Target, the bacterial transcription antitermination protein NusB: MAKFVSEKIRKKSGARLAAVQAAYMAAFSGLSVDEVVEDFLKGEIGRYAIEEDGLSGEHLVELEEMDKPYFEKIVRGVHANKESLEKSLRLHLKDGSAYDHMNATMQALLLCAMYELAYTTDVDAKIIIQEYVDLAYAFFMKNEPKMINALLDQIAKDVRI

Starting minibinder: MKKNRKHPYFVYKLMKFMEEVQQMNSIEELEEMIDYIYDGFEKMEDMIKSNAKDDEEGKKQLRAVKRSYKYVLKPVDIKLEELEQ

The two are predicted to dock like this:
């Protein structure tokens, strides 16, 4: 029983990881959101990670199956609401132009997080924030995860009254 | 011993290359990037051939890697066409 609950959680975490990647690619790859989503759903992209062992170097690791409906909801929701989500993100920054100077990976992560906080109200905000902070640790090596945590906490207070 | 980090292969390579391409403003830089991308792809093919459990897994891995590199090459081609006009 606990094993199956953990599997459902892992599949949603995988869906969030894939959604950040897909949102990034839809913005920059020259492909439509439909093409990007279809490639992820078919497993043409996002099936493998690189694992780095300090002694043995890089190798490919196959990822677990993700929660496909959850992945698609996030990616398409971000795409449909991008301008509104970006406006809200800028309003929560001390200097709204800071968003436009962020690394594009961070922009994609924040858009996905903002979408879930604003539209997935049946999921606890603390769960959403922790999931995206955990993803930030996978993408960033410095203080970015702490900044993201603080920003998402602030956003949740305004969006999740 | 610390836990190894996992990065989706596509994201780790593609996002880095695409961000670099967006900063490039010369045909020569883009052509060098294309060469670099193909060299990386060939090294990945060699690694897969050396390490795959069997032919079926190797073909599966190669298809996924090849698809990922097509995503990298498309924005490079678009940028190159823009500069040539």
């Amino acid at each position: 029983m606990a094993k199956f609950v953990s599997e459902k959680i892992r599949k949603k975490s995988g869906a969030r990881l894939a959604a950040v990647q897909a949102a990034y690619m839809a913005a920059f790859s020259g492909l439509s959101v439909d093409e990007v989503v279809e490639d992820f759903l078919k497993g043409e992209i996002g099936r493998y990670a690189i694992e780095e062992d300090g002694l043995s170097g890089e190798h490919l690791v196959e990822l677990e199956e993700m929660d496909k409906p959850y992945f698609e909801k996030i990616v398409r929701g971000v795409h449909a609401n991008k301008e509104s989500l970006e406006k809200s993100l800028r309003l929560h920054l001390k200097d709204g132009s800071a968003y436009d100077h962020m690394n594009a990976t961070m922009q994609a992560l924040l858009l996905c997080a903002m979408y879930e906080l604003a539209y997935t109200t049946d999921v606890d905000a603390k769960i959403i924030i922790q999931e995206y902070v955990d993803l930030a640790y996978a993408f960033f090596m410095k203080n970015e995860p702490k900044m993201i945590n603080a920003l998402l906490d602030q956003i949740a207070k305004d969006v999740r009254i | 011993m610390k836990k190894n980090r996992k990065h989706p292969y596509f994201v780790y390579k593609l996002m880095k290359f695409m961000e670099e391409v967006q900063q490039m403003n010369s045909i020569e830089e883009l052509e060098e990037m294309i060469d670099y991308i193909y060299d990386g792809f060939e090294k990945m093919e060699d690694m897969i051939k050396s390490n795959a459990k069997d032919d079926e897994e190797g073909k599966k891995q190669l298809r996924a890697v090849k698809r990922s590199y097509k995503y990298v090459l498309k924005p490079v081609d678009i940028k190159l066409e823009e500069l040539e006009q």

The site combined a helical face of NusB, including Gln21, Tyr24 and Met25, with strands bearing Tyr48, Ile50 and Leu60. The binder met it with a short N-terminal strand and three helices. All structures and changes in binding described here came from computation, not experiment.

The first mutant, p.Lys60Glu in binder helix 3, left predicted affinity essentially unchanged. Lys60 had formed a salt bridge with target Glu62, and the glutamate paired with target Arg47 instead. Either charge could apparently find a partner here. The starting sequence remained the working design.

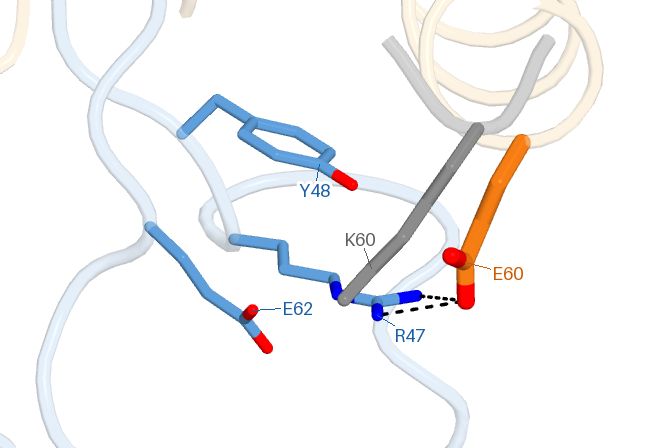
The p.Lys60Glu replacement near target Arg47, Tyr48 and Glu62, with the old side chain gray, the new one orange and target residues blue. Here and below, any dashes link polar atoms that lie close in one sampled model; some don't hold up in repeat predictions, and the text doesn't count them.

Combining p.Arg5Glu, p.Pro8Val and p.Leu14Phe lowered predicted affinity. In the binder's strand, Arg5 had grazed target Ile50, Glu51 and Glu52, and Pro8 had rested against target Leu17 and Gln21. Leu14, in helix 1, had touched target Met25. The mutant could not be placed reliably, so no single replacement could be blamed, and it was discarded.

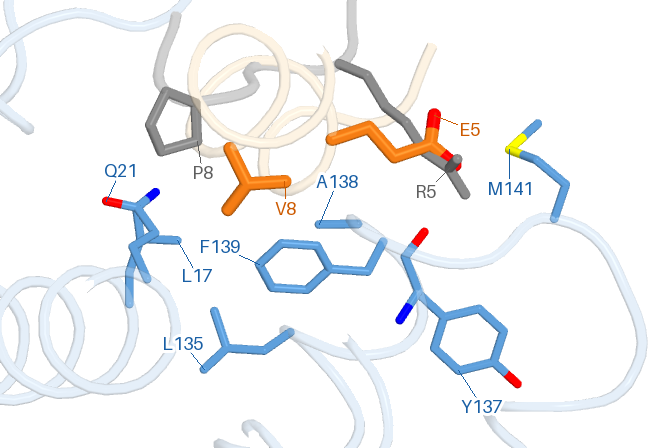
The p.Pro8Val and p.Arg5Glu replacements, with target Leu17, Gln21, Ala138 and Phe139.

With p.Tyr12Thr in helix 1, predicted affinity was higher. The tyrosine had made no stable contact with NusB, whereas threonine hydrogen-bonded to target Gln21 and lay against target Phe139. Its hydroxyl and methyl groups plausibly suited a spot where an amide adjoined an aromatic ring. This mutant became the working design.

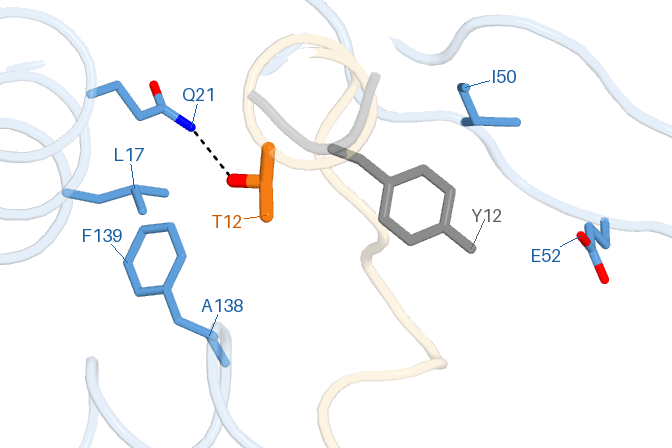
The p.Tyr12Thr replacement, with target Leu17, Gln21 and Phe139.

The predicted effect of p.Met15Thr, one helical turn further along, was strongly negative. Met15 had nestled among target Gln21, Tyr24, Thr105 and Phe139, and without it no dependable binding mode emerged. A short, branched side chain probably could not fill the space reached by the long, flexible methionine, which was retained.

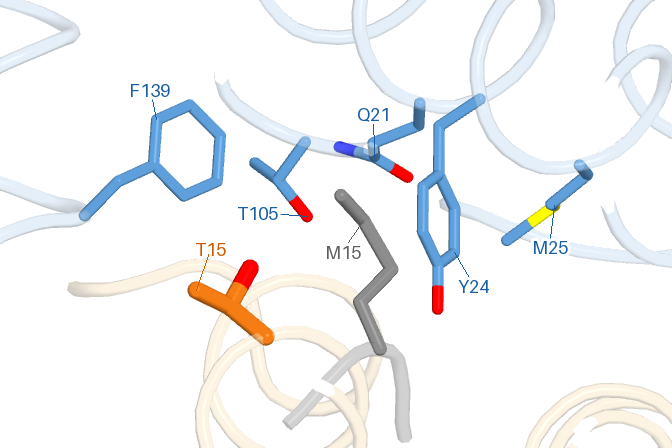
The p.Met15Thr replacement, with target Gln21, Tyr24, Thr105 and Phe139.

Predicted affinity was lower for p.Val11Gln, also in helix 1. Valine had contacted target Gln21 and Ile45, while glutamine lay against Gln21, Met25 and Gly46. The backbone hydrogen bond between binder Pro8 and target Ile50 disappeared, suggesting that the longer, polar side chain disturbed the nearby strand pairing. Val11 stayed.

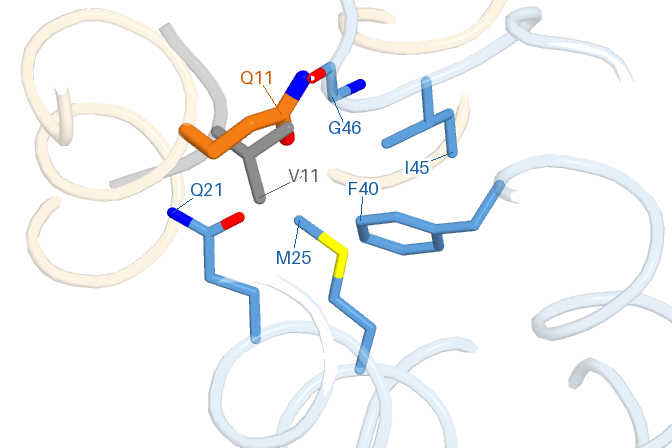
The p.Val11Gln replacement, with target Gln21, Met25, Ile45 and Gly46.

Charge reversal in helix 3 by p.Glu57Lys had a neutral predicted effect. Glu57 had hydrogen-bonded to target Tyr48 but sat near the like-charged target Glu62. Lysine made no lasting contact, and the binder shifted on NusB. Losing the bond may have offset relief of the repulsion, and the replacement was not kept.

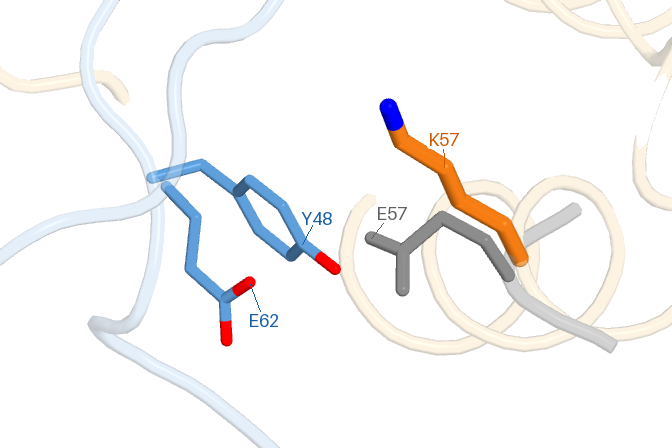
The p.Glu57Lys replacement, with target Tyr48 and Glu62.

In the loop before helix 1, p.Tyr9Ser raised predicted affinity. Tyr9 had leaned on target Leu17 and Leu63, whereas serine hydrogen-bonded to target Gln21. Binder Lys16 and Glu19 also gained contacts with target Phe139 and Phe140, respectively, although Met18 lost its hold on target Tyr24 and Met25. A small polar residue may have let the helix settle more favorably. Ser9 joined Thr12 in the working design.

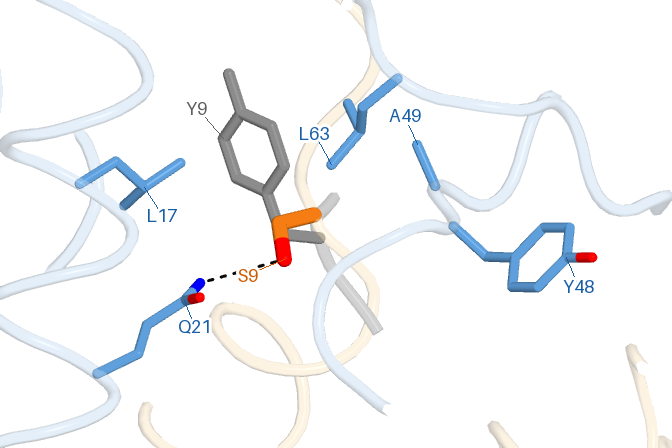
The p.Tyr9Ser replacement, with target Leu17, Gln21 and Leu63.

For p.His7Ser, p.Val11Ala and p.Met15Ile together, the predicted effect was negative. Binder position 7 exchanged contacts with target Glu51 and Val61 for a hydrogen bond to the Ile50 backbone. Ala11 no longer reached target Met25, and Ile15 touched Met25 but missed Thr105 and Phe139. Reduced nonpolar packing was a plausible cause, though the replacements were not separated. None was adopted.

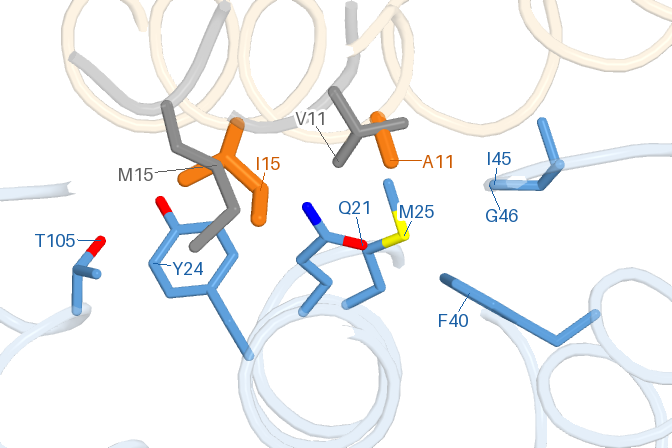
The p.Met15Ile and p.Val11Ala replacements, with target Gln21, Tyr24, Met25 and Thr105.

Predicted affinity hardly moved with p.Arg63Gln in helix 3. The arginine's salt bridge to target Glu44 was lost, as was that between binder Lys60 and target Glu62, and glutamine found no regular partner. These ion pairs seemingly contributed little, as is common where water competes for charged groups. The working design kept Arg63.

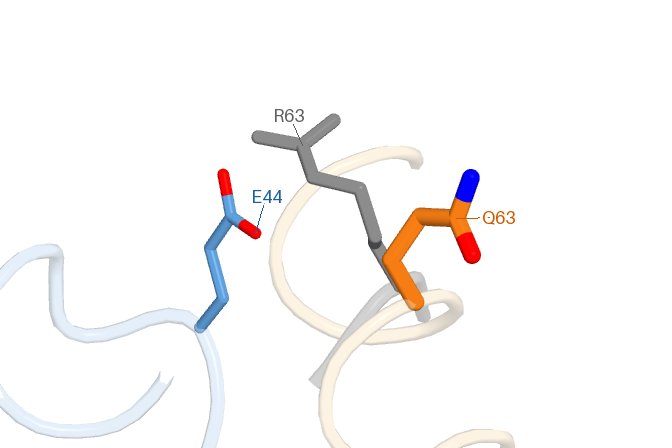
The p.Arg63Gln replacement, with target Glu44.

The strand replacement p.His7Phe made no appreciable difference to predicted affinity. Histidine had touched target Glu51 and Val61, and phenylalanine kept only the Glu51 contact. Either ring appeared acceptable, and histidine was left in place.

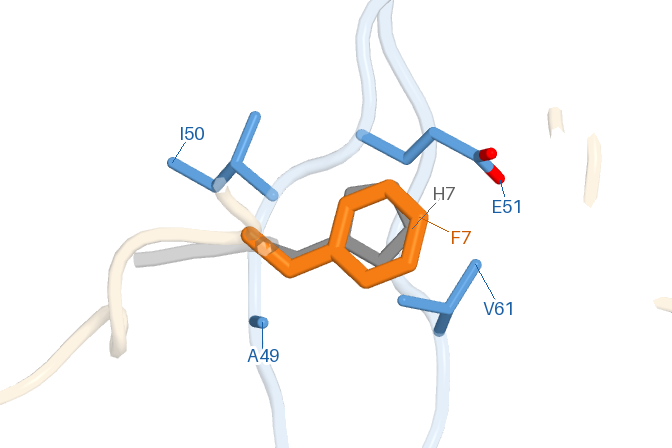
The p.His7Phe replacement, with target Ile50, Glu51 and Val61.

Predicted affinity fell sharply with p.Tyr71Trp in helix 3. Like tyrosine, tryptophan lay against target Met25, Leu31 and Ile45 and hydrogen-bonded to Asp39, and it additionally touched Ser29. However, binder Arg67 lost its salt bridge to target Glu44, and Val72 its backbone hydrogen bond to target Tyr24. The larger ring may have displaced the helix, though the contacts did not fully explain so large a drop. Tyr71 was retained.

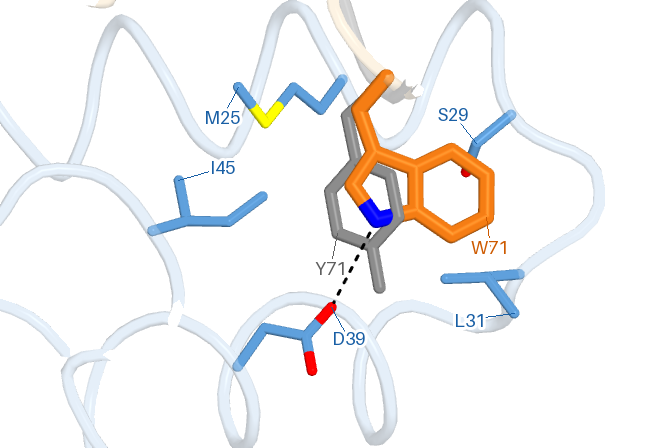
The p.Tyr71Trp replacement, with target Met25, Ser29, Leu31, Asp39 and Ile45.

The mutant p.Val11Lys had a much lower predicted affinity. Valine had fitted against target Gln21 and Met25, but with lysine the complex could not be modelled with confidence. Together with the glutamine result, this suggested that the position had little tolerance for a long polar side chain, especially a charged one. Valine again stayed.

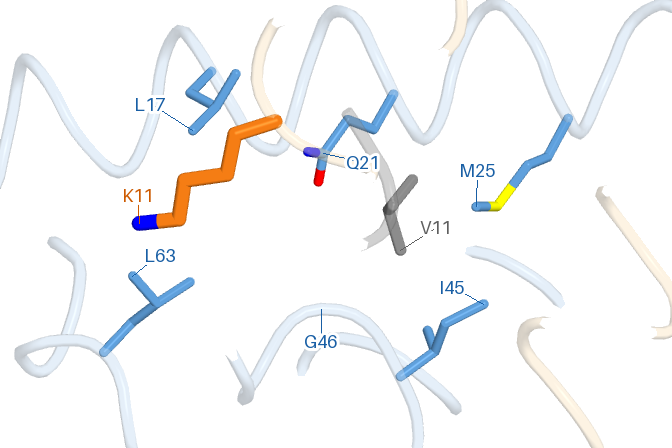
The p.Val11Lys variant laid onto the earlier design's pose, with target Gln21, Met25 and Ile45.

Introducing p.Ser9Tyr, p.Lys13Leu and p.Gln22Thr had a large negative predicted effect. The restored tyrosine returned to target Leu17 and Leu63, giving up the hydrogen bond to Gln21. In helix 1, Leu13 only brushed target Ile50, where lysine had packed, and Thr22 lost the glutamine's contact with target Asn103. The outcome agreed with the earlier preference for Ser9, but any of the replacements could have contributed. The mutant was set aside.

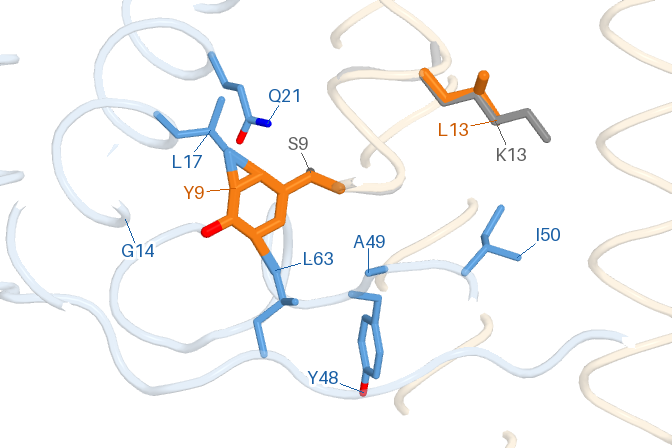
The p.Ser9Tyr and p.Lys13Leu replacements, with target Leu17, Gln21, Ile50 and Leu63.

The combination of p.Phe10Leu, p.Gln61Met and p.Ala64Ser gave higher predicted affinity. Leu10, in helix 1, preserved both the backbone hydrogen bond to target Tyr48 and the packing against Ile50. In helix 3, Met61 offered target Tyr48 and Leu60 a less polar partner than glutamine had. Ser64 stayed against Tyr48 and added a hydrogen bond to the target Glu44 backbone. Individual contributions were unresolved, and all three entered the working design.

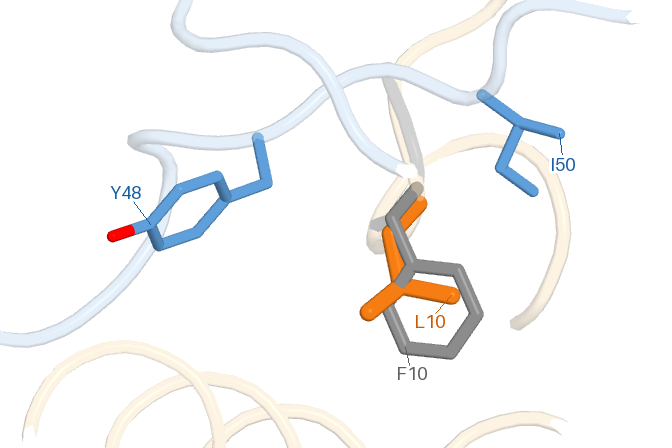
The p.Phe10Leu replacement, with target Tyr48 and Ile50.

With p.Met15Asp, predicted affinity was far lower. The methionine had still occupied the space among target Gln21, Tyr24, Thr105 and Phe139, and the mutant yielded no credible arrangement on NusB. Aspartate presumably shared threonine's lack of reach while also bringing a charge to an aromatic surface. Met15 remained.

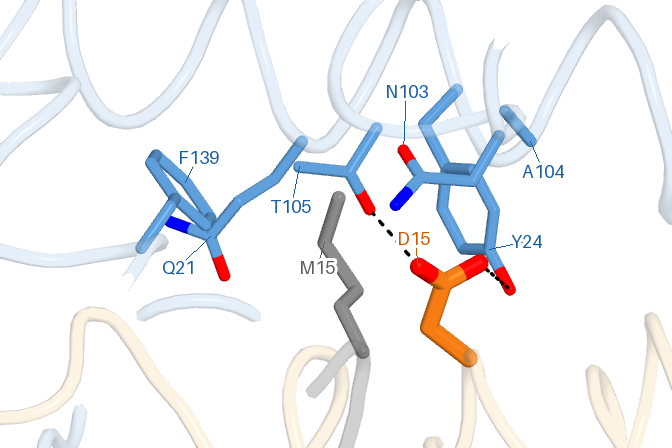
The p.Met15Asp replacement, with target Gln21, Tyr24, Thr105 and Phe139.

The predicted effect of p.Pro8Gly, p.Lys13Arg and p.Asn51His was positive. Gly8 kept the backbone hydrogen bond to target Ile50. Arg13, like lysine, lay against Ile50 and formed a salt bridge with target Glu58, while His51 in helix 2 came only into slight contact with target His59. New backbone hydrogen bonds joined binder Arg5 to target Glu52 and binder His7 to target Ile50. Removing the rigid proline may have allowed this longer strand pairing, but it was not tested alone in the working design, which took up all three replacements.

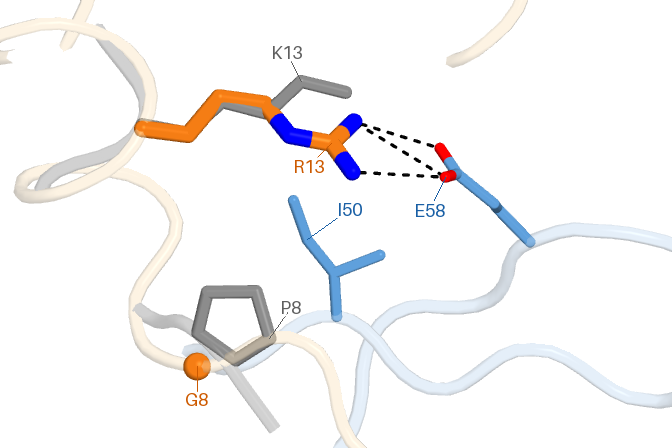
The p.Lys13Arg and p.Pro8Gly replacements, with target Ile50 and Glu58.

For p.Ile78Leu in helix 3, predicted affinity stayed about the same. Neither side chain made persistent contact with NusB, consistent with a conservative exchange outside the interface. Ile78 was kept.

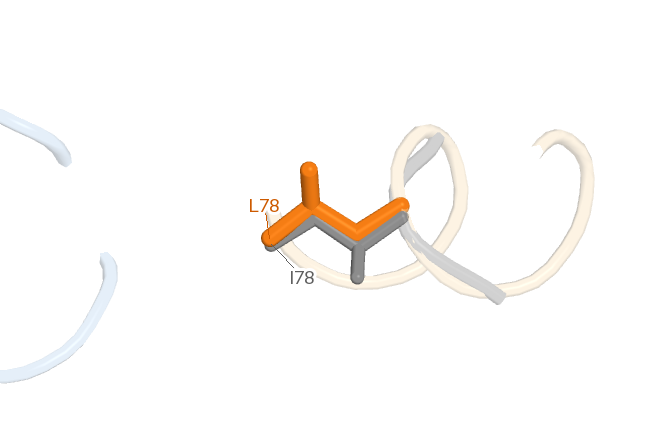
The p.Ile78Leu replacement, with no target residue close enough to be drawn.

The best design overall carried p.Pro8Gly, p.Tyr9Ser, p.Phe10Leu, p.Tyr12Thr, p.Lys13Arg, p.Asn51His, p.Gln61Met and p.Ala64Ser. Its predicted affinity was much higher than that of the starting binder, and its interface was modelled with confidence.

Final sequence: MKKNRKHGSLVTRLMKFMEEVQQMNSIEELEEMIDYIYDGFEKMEDMIKSHAKDDEEGKKMLRSVKRSYKYVLKPVDIKLEELEQ

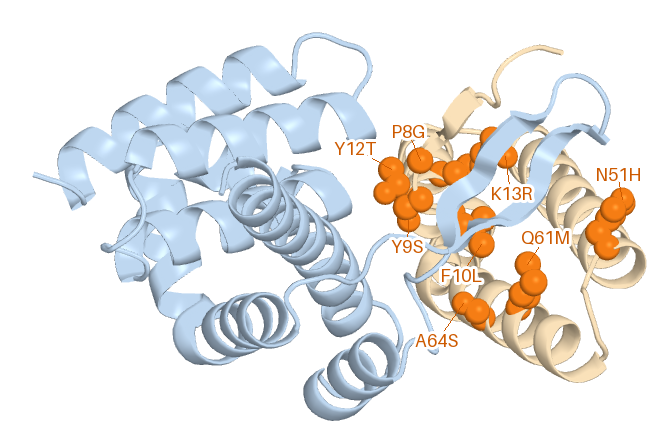
The final complex, with NusB pale blue, the binder pale orange and side chains differing from the start shown as orange spheres.

Against the helical face of NusB, the predictions favored small hydroxyl-bearing residues at binder positions 9 and 12, both hydrogen-bonded to target Gln21. They also favored compact, nonpolar Val11 against target Gln21 and Met25, long, nonpolar Met15 reaching target Tyr24, Thr105 and Phe139, and Tyr71 between target Met25, Ile45 and Asp39. Along the target strands, the preferred design paired its backbone with Tyr48, Ile50 and Glu52, covered Ile50 with Leu10 and Arg13, and set Met61 and Ser64 against Tyr48. Support for these last side chains, and for Gly8, came only from combined replacements.

The predictions argued against long polar or charged residues at binder position 11, short polar or acidic ones at 15, tyrosine at 9 or 12, and tryptophan at 71. The replacements tried singly at 7, 57, 60, 63 and 78 mattered little, suggesting that close fit and well-placed hydrogen bonds counted for more than the salt bridges altered along helix 3.